# Substitutions in a minibinder against a Bacteroidota glyoxalase

The target was a glyoxalase from Bacteroidota, possibly one domain of the protein.

Target sequence: MITGLYETHIQVSDLKKSVEFYTQVLGLTLAHYDENRPIAFLWIGEDKKAMLGLWEQAENLQKRHFAFSCDKEFILNSAACFLNDHHLKPYNFLKNKSATPMVFSWMPALAIYFDDRDGNQLELISILEGDGQPELGIITYEEWLKLKR

Starting binder sequence: GREVLRRFRRFVRQLFRRLQDADDYELIAEYYLELMRRYRAALAEMRESEDYDEDLEEALRQYNIRADRMMIQYMWYFENYGNPDFSFDLDDN

A model of the two together, with the target as the first chain:
Amino acid sequence: MITGLYETHIQVSDLKKSVEFYTQVLGLTLAHYDENRPIAFLWIGEDKKAMLGLWEQAENLQKRHFAFSCDKEFILNSAACFLNDHHLKPYNFLKNKSATPMVFSWMPALAIYFDDRDGNQLELISILEGDGQPELGIITYEEWLKLKR
Amino acid sequence: GREVLRRFRRFVRQLFRRLQDADDYELIAEYYLELMRRYRAALAEMRESEDYDEDLEEALRQYNIRADRMMIQYMWYFENYGNPDFSFDLDDN
Repeated sequence: MITGLYETHIQVSDLKKSVEFYTQVLGLTLAHYDENRPIAFLWIGEDKKAMLGLWEQAENLQKRHFAFSCDKEFILNSAACFLNDHHLKPYNFLKNKSATPMVFSWMPALAIYFDDRDGNQLELISILEGDGQPELGIITYEEWLKLKR
Repeated sequence: GREVLRRFRRFVRQLFRRLQDADDYELIAEYYLELMRRYRAALAEMRESEDYDEDLEEALRQYNIRADRMMIQYMWYFENYGNPDFSFDLDDN
């Protein structure tokens, strides 16, 4: 039976610059680069458990969304500053000015977003402890702590 | 309790009609926040009503969950495709 998601693909406009971004900024590891196709594959995390594929497309890129699993404490305490320091714009699901990470109460999970250089929507997400509470909707982490059972 | 539930359902239907005319994500997100605020206010009012009934509170909760889910799905769709032309039907019986 299916045990997980192993690989996904996105389009990028400049393969070399995107490989640099995903490796140097996001810490992924280059697994394979083929300038003739052109494509690259990157390991996500350790132990070769997941991959991201980058496909170079010069024009009319189709933007994609996917999420990286991430430590809750990094999302809460560090992610916004880290992204800003690398000239990326952190945002939450509501796209409000605070950009505070938000909780999807039905999972439950804590998340924050940013775009790569080509507009692919990236997400840092961490599953939270406890049962989902879908009636709470999408709220801040502070609200989650006050309202969860 | 029955009046509170009826008013909340009417509010949600009016809100979803406004969604069809919204042309930017920030406005749609403001409508989502309004939904959450109105649900919490309705729940508080219902819990203090003279005709309080646990079945009515559960009906309110379930209606809110459906509305919340539909609105979140609308926001995901709008982010990718713009303002979709589809109707919302929250009544299931």

All structures and outcomes below were predicted by a structural model, so the effects are plausible but have not been tested by experiment.

## Round 1: R to L at position 61, I to F at 65, D to T at 68

Computed binding went down sharply relative to the starting design, the first baseline. All three substitutions lay in binder helix 3. R61 had formed a salt bridge with target E135, which uncharged leucine could not replace. I65 had rested against target P134 and E135, whereas F65 kept only P134, and T68 remained marginal. Binder N64 also lost its hydrogen bond to the E135 backbone. Letting go of E135 probably outweighed a new salt bridge between binder R40 and target E143.

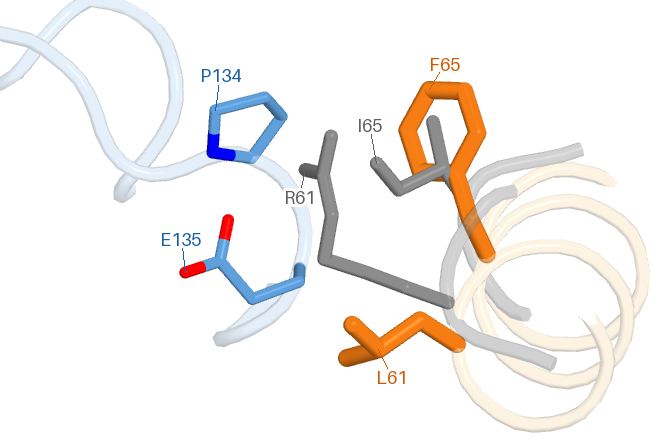
I to F at position 65 and R to L at 61 near target P134 and E135, with old side chains gray, new ones orange and target residues blue. The close-ups each come from a single predicted structure, whose polar contacts are dashed; the description keeps to bonds found in a majority of the models.

## Round 2: L to M at position 33, R to I at 40, I to M at 65

This set was predicted to diminish binding. In binder helix 2, M33 preserved the contact with target L94, and I40 settled against target L136 and L147, which arginine had only grazed. However, M65 lost target P134, binder A29 left L94, and binder I72 left target W106. The backbone hydrogen bond from binder Y25 also moved from target F93 to L94. The binder seemed to have shifted, at a cost that its new contacts did not repay.

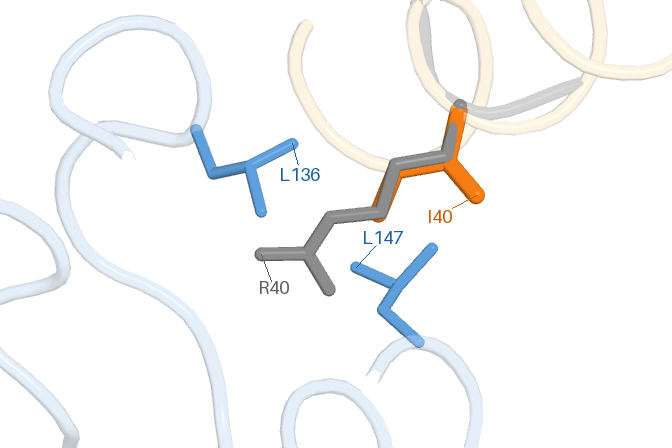
R to I at position 40 beside target L136 and L147, with the old binder laid onto the new pose.

## Round 3: Y to F at position 25, A to G at 29, R to W at 40

The result was a steep drop in computed binding. F25 still lay against target L94 and K95, but lacked the hydroxyl to hydrogen-bond with the target F93 backbone. G29 gave up alanine's contact with L94, and glycine also tends to loosen a helix. W40 reached target I139 and L147, and binder M75 picked up L94, apparently without making up for those losses.

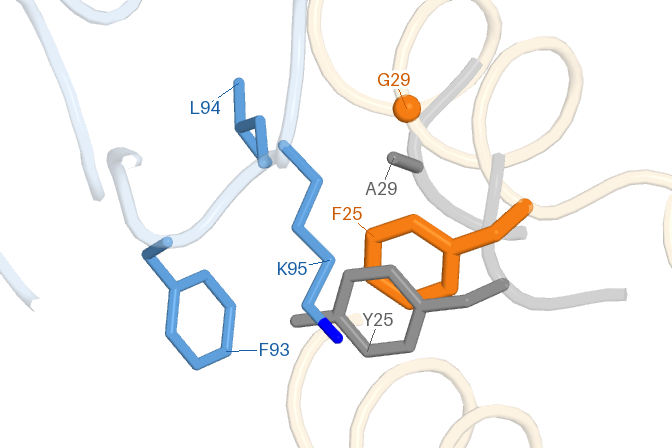
Y to F at position 25 and A to G at 29, with target F93, L94 and K95.

## Round 4: Y to F at position 31, L to V at 33, D to N at 68

Computed binding went up, and this variant became the baseline. Binder position 31 had no lasting target contact with either ring. V33 only brushed target L94, where leucine had made fuller contact, and N68 stayed at the fringe near target G137. Removing a negative charge near target E135 may have helped, but the contacts did not explain the gain.

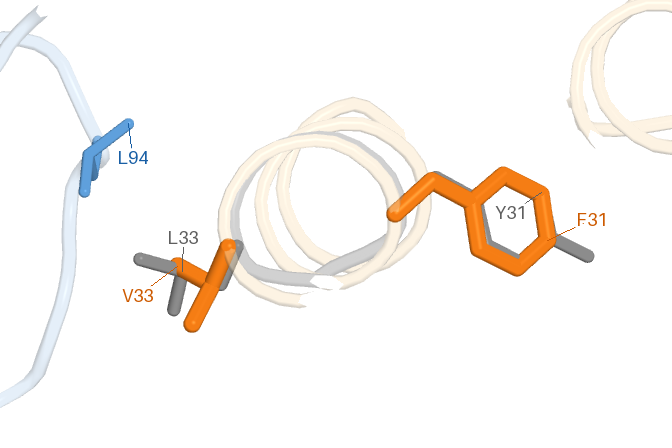
L to V at position 33 and Y to F at 31, with target L94.

## Round 5: E to L at position 26, M to I at 36, R to H at 61, M to A at 75

These substitutions were predicted to diminish binding greatly, and the model could not place the binder reliably. In the baseline, binder E26 had only skimmed target K95, but M36 had contacted target I138, R61 had paired with target E135, and M75 had leaned on target F93. Shorter, mostly neutral histidine is a poor stand-in for arginine, and alanine has little of methionine's reach, so several supports may have gone at once.

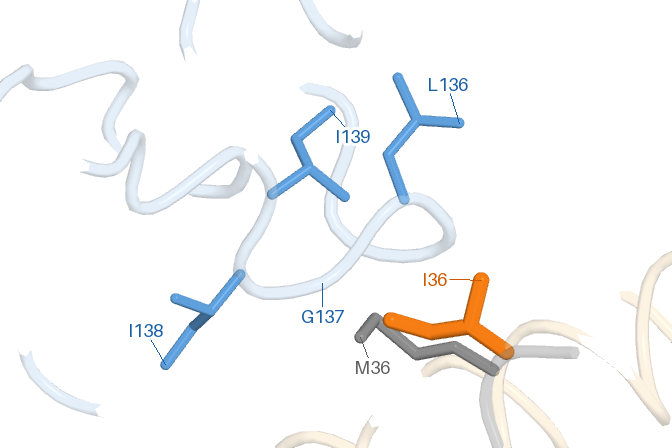
M to I at position 36 near target L136, G137, I138 and I139, with the variant laid onto the earlier design's pose.

## Round 6: M to A at position 36, Y to S at 39, N to Q at 64

Computed binding fell a long way. A36 no longer reached target I138, and S39 lost both the packing and the hydrogen bond that tyrosine had offered target E135. Q64, one carbon longer than asparagine, failed to keep the hydrogen bond to the E135 backbone. Binder R61 also packed less against E135. As in round 1, a weaker hold on this glutamate was a likely cause.

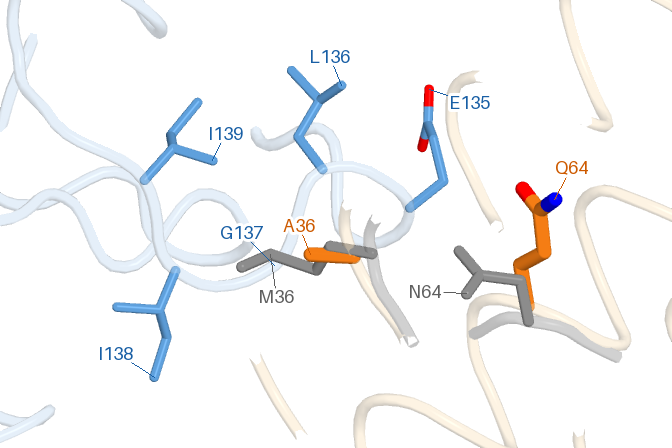
M to A at position 36 and N to Q at 64, alongside target residues E135 through I139.

## Round 7: R to K at position 40, R to H at 61, I to V at 65

Although chemically mild, the set sent computed binding far down. K40 lost arginine's light contacts, while V65 retained target P134 and E135. H61 still touched E135 but made no salt bridge, suggesting that proximity could not replace charge. Elsewhere, binder M36 traded target I138 for L136, and binder E79 lost a hydrogen bond to target Q121.

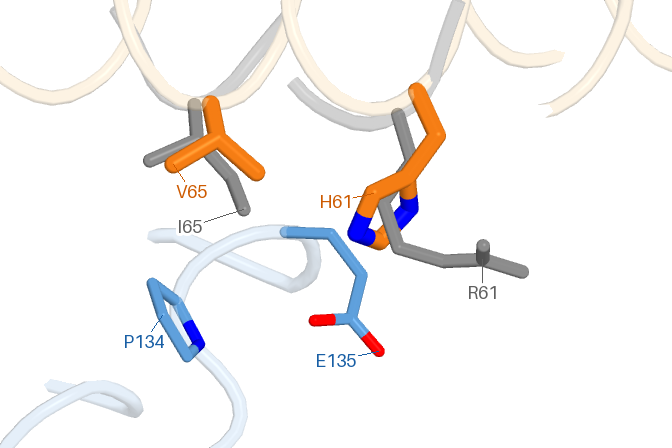
I to V at position 65 and R to H at 61, facing target P134 and E135.

## Round 8: F to L at position 16, M to I at 71, Q to K at 73, E to D at 79

Together, these were predicted to boost binding, and all four joined the baseline. Binder positions 16, 71 and 73 made no persistent target contact before or after. At the end of helix 3, the shorter D79 kept the salt bridge with target K95 but gave up the hydrogen bond to target Q121, which was thus dispensable here. No new contact accounted for the improvement, which might have come from within the binder's own fold.

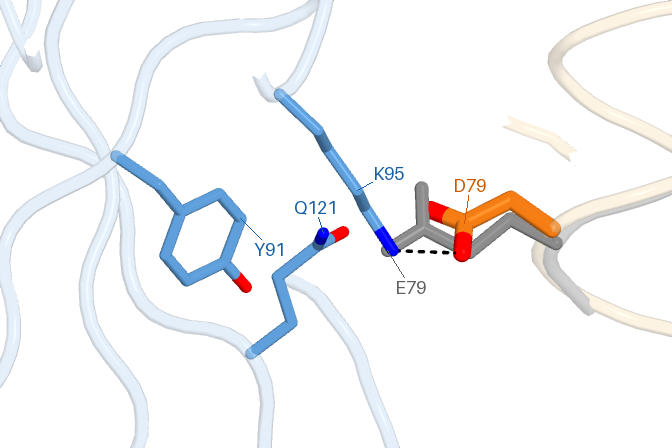
E to D at position 79, with target Y91, K95 and Q121.

## Round 9: L to A at position 19, A to G at 29, I to E at 72

Computed binding went down. Binder position 19 lay away from the interface, but I72 had nestled among target F93, W106 and I138. E72 lost W106 and put a charge against the other two, probably an unfavorable exchange in so greasy a spot. Contact with target L94 faded at G29 and disappeared at binder Y32. A new hydrogen bond from binder N68 to the target P134 backbone did not rescue the variant.

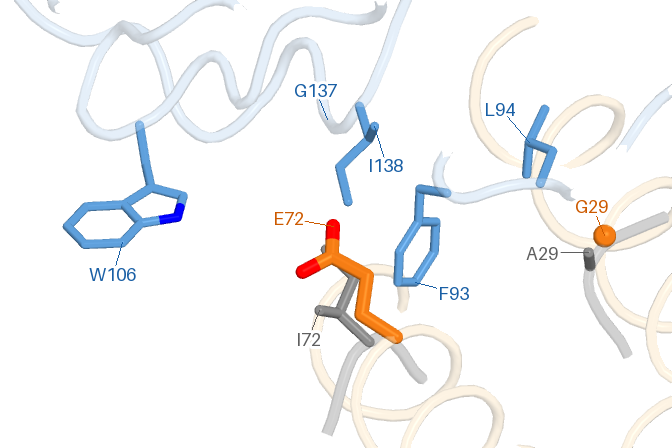
I to E at position 72 and A to G at 29, with target F93, L94, W106, G137 and I138.

## Round 10: E to F at position 26, R to K at 40, I to D at 72

A large loss of binding was predicted, with no dependable placement of the binder. Binder E26 had been peripheral, and R40 had lain against target L147 in this baseline. The likeliest problem was D72, which offered the nonpolar target residues F93, W106 and I138 a charge with even less hydrocarbon than glutamate, though its effect was not isolated.

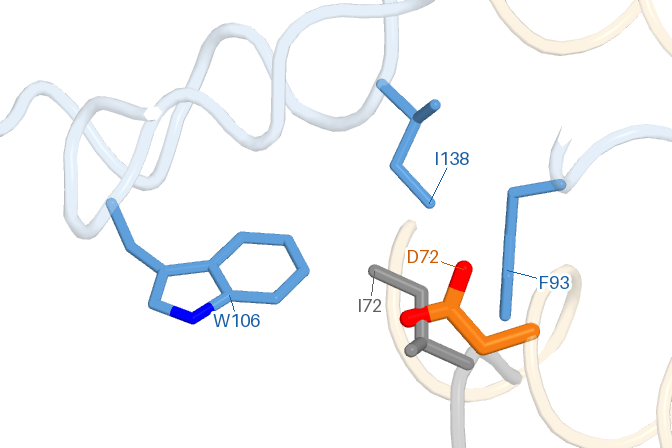
I to D at position 72, with target F93, W106 and I138.

## Round 11: E to I at position 26, R to Q at 40, D to Y at 79

Computed binding dropped heavily, and the binder's position became uncertain. Tyrosine could not reproduce the salt bridge from binder D79 to target K95, and I26 removed a second acid near that lysine. Glutamine also shortened the side chain that had reached target L147. Losing the charge pairing with K95 was one plausible explanation.

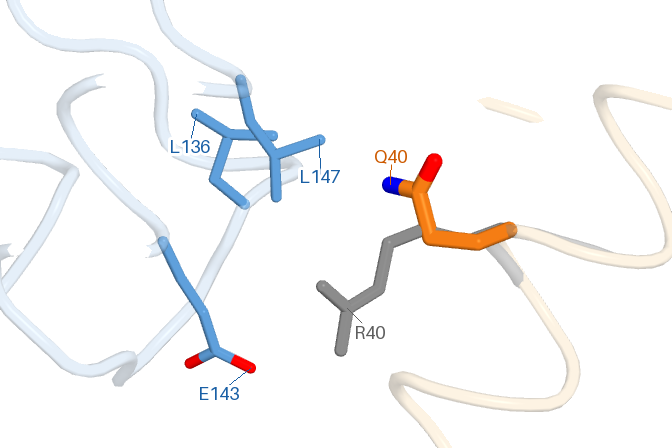
R to Q at position 40 near target L136, E143 and L147, with the variant laid onto the earlier design's pose.

## Round 12: Y to P at position 25, A to K at 29, R to A at 40, M to H at 75

The model predicted greatly diminished binding and found no convincing arrangement for the complex. Binder Y25, A29 and M75 had all engaged the target's F93–K95 loop. Proline removed the tyrosine's ring and hydroxyl, lysine put bulk and charge where a methyl had met L94, and histidine offered F93 a more polar partner. A40 also lacked arginine's reach toward target L147. Any of these could have contributed.

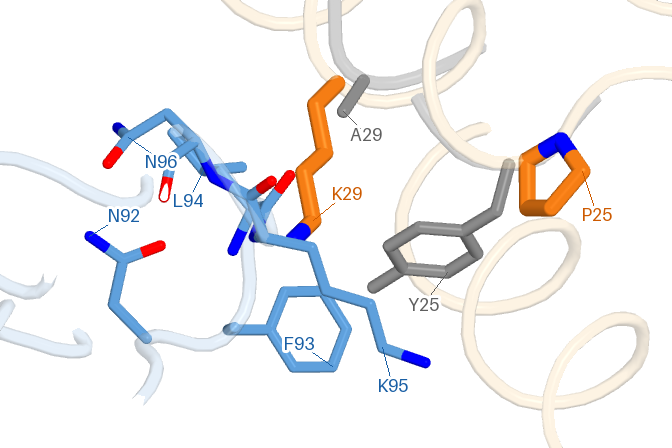
A to K at position 29 and Y to P at 25 near target N92 through N96, with the variant laid onto the earlier design's pose.

## Round 13: A to Q at position 29, Y to F at 32, N to H at 64, N to Y at 68

Computed binding went far down, leaving no trustworthy structure to inspect. Binder Y32 had spanned target L94 and I138 and hydrogen-bonded to the I138 backbone, which phenylalanine's side chain cannot do. H64 replaced the amide that had bonded to the target E135 backbone. Q29 and Y68 both added bulk close to target loops and may have crowded them.

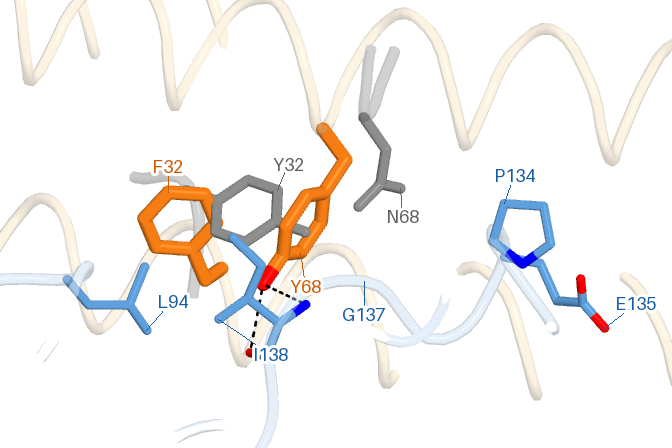
Y to F at position 32 and N to Y at 68, with target L94, P134, E135, G137 and I138.

## Round 14: E to L at position 3, A to S at 22, I to M at 72

This combination was predicted to diminish binding. Binder positions 3 and 22 stayed clear of the target. M72 kept target F93, W106 and I138 as partners, and binder D79 even gained a hydrogen bond to target Q121, so the contacts left the decline unexplained. Flexible methionine may have fitted less snugly than branched isoleucine, or the distant substitutions may have been responsible.

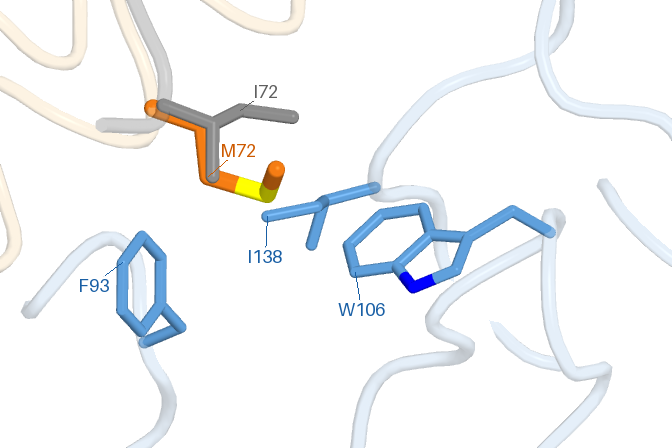
I to M at position 72 against target F93, W106 and I138.

## Round 15: Y to V at position 25, R to H at 61, D to E at 79

Down went computed binding, by a wide margin. V25 lost the hydrogen bond to the target F93 backbone and the contact with L94, only grazing K95. H61 again made no salt bridge with target E135, and binder M36 came away from target G137 and I138. E79 preserved the pairing with K95, so the other two substitutions were the stronger suspects.

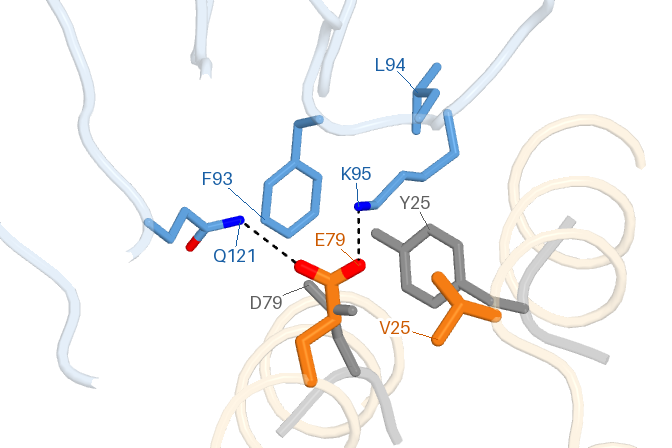
Y to V at position 25 and D to E at 79, with target F93, L94, K95 and Q121.

## Round 16: R to E at position 40, W to E at 76, D to E at 79

Binding was predicted to weaken severely, and the model could not settle on how the binder docked. Glutamate at binder position 79 had paired with target K95 before, making it an unlikely sole cause. E40 reversed a charge near target E143, possibly creating repulsion, while E76 replaced a large ring at the edge of target F93 with an acid.

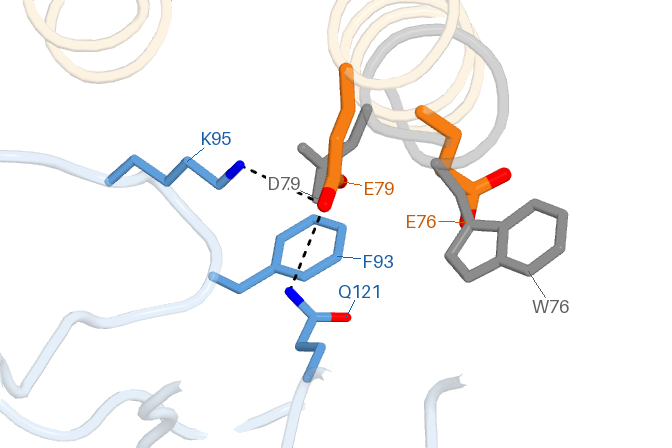
D to E at position 79 and W to E at 76, with target F93, K95 and Q121.

## Round 17: F to E at position 11, M to L at 36, N to L at 68

Computed binding held about level, and the baseline was kept. Binder position 11 was outside the interface. L36 only brushed the target loop where methionine had contacted G137 and I138, but L68 made fuller contact with target E135, and binder M75 gained target L94. Small gains and losses may have canceled out.

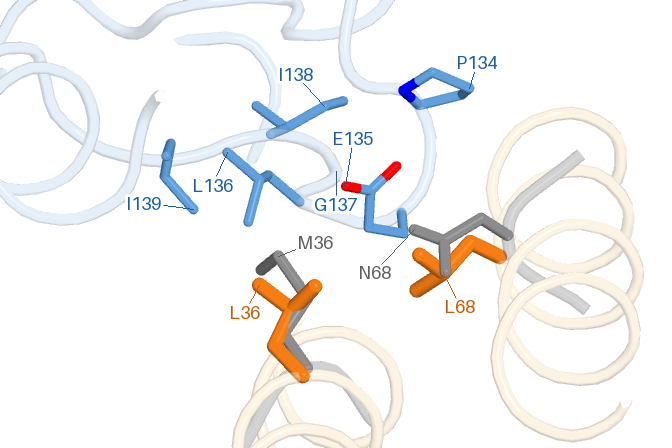
M to L at position 36 and N to L at 68, along target residues P134 through I139.

## Round 18: A to K at position 29, Y to H at 32, I to L at 65

Computed binding plunged, and the binding geometry was left in doubt. K29 again put a long, charged side chain where alanine had fitted against target L94. H32 was probably too short to reproduce tyrosine's hydrogen bond to the target I138 backbone, and L65 altered the shape facing target P134 and E135. Their separate effects could not be distinguished.

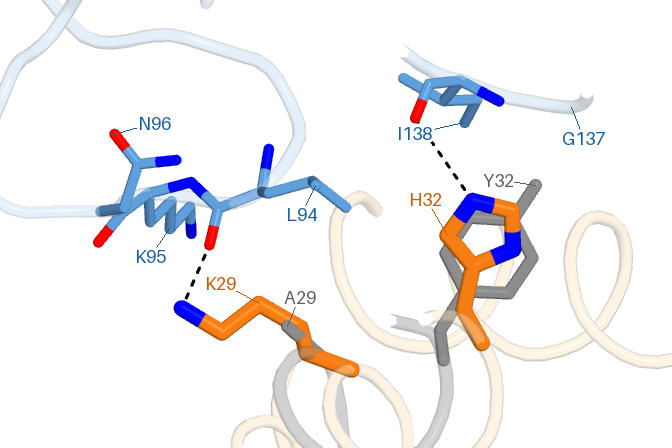
Y to H at position 32 and A to K at 29, with target L94, K95, N96, G137 and I138.

## The best design and what the target wants

The round 8 baseline was the best overall, with a confidently modelled interface and better computed binding than the start. It carried L16, F31, V33, N68, I71, K73 and D79.

Final binder sequence: GREVLRRFRRFVRQLLRRLQDADDYELIAEFYVELMRRYRAALAEMRESEDYDEDLEEALRQYNIRANRMIIKYMWYFDNYGNPDFSFDLDDN

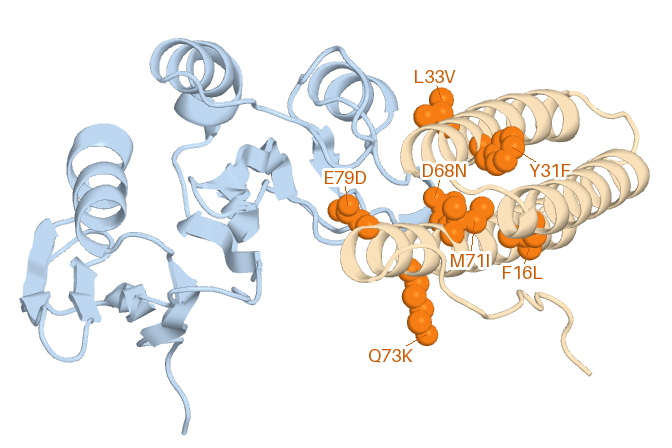
The whole final complex, with the target pale blue, the binder pale orange and side chains that differ from the start shown as orange spheres.

Because substitutions always came in groups, the preferences at single positions are inferences. The predictions favored holding two stretches of the target, F93–K95 and P134–I138, with binder helices 2 and 3.

At the first stretch, they favored binder Y25 for its hydrogen bond to the F93 backbone, a small alanine at 29 against L94, M75 against F93, and an acid at 79 to pair with K95. Between the stretches, binder Y32 joined L94 to I138 and bonded to the I138 backbone, while branched, nonpolar I72 met F93, W106 and I138.

At the second stretch, they favored surrounding target E135 with binder R61 for the salt bridge, N64 for the backbone hydrogen bond, and Y39 and I65 for packing. Binder M36 covered target G137 and I138, although leucine was tolerated in one combination. Binder R40 reached target L147, and every set that replaced it lowered computed binding.

The predictions argued against stripping the hydroxyl from binder Y25 or Y32, placing glycine or a long side chain at 29, putting an acid at 72, or removing the charge at 61 or 79. Both predicted gains came from largely conservative substitutions that left the main hydrogen bonds, salt bridges and nonpolar core of the interface in place.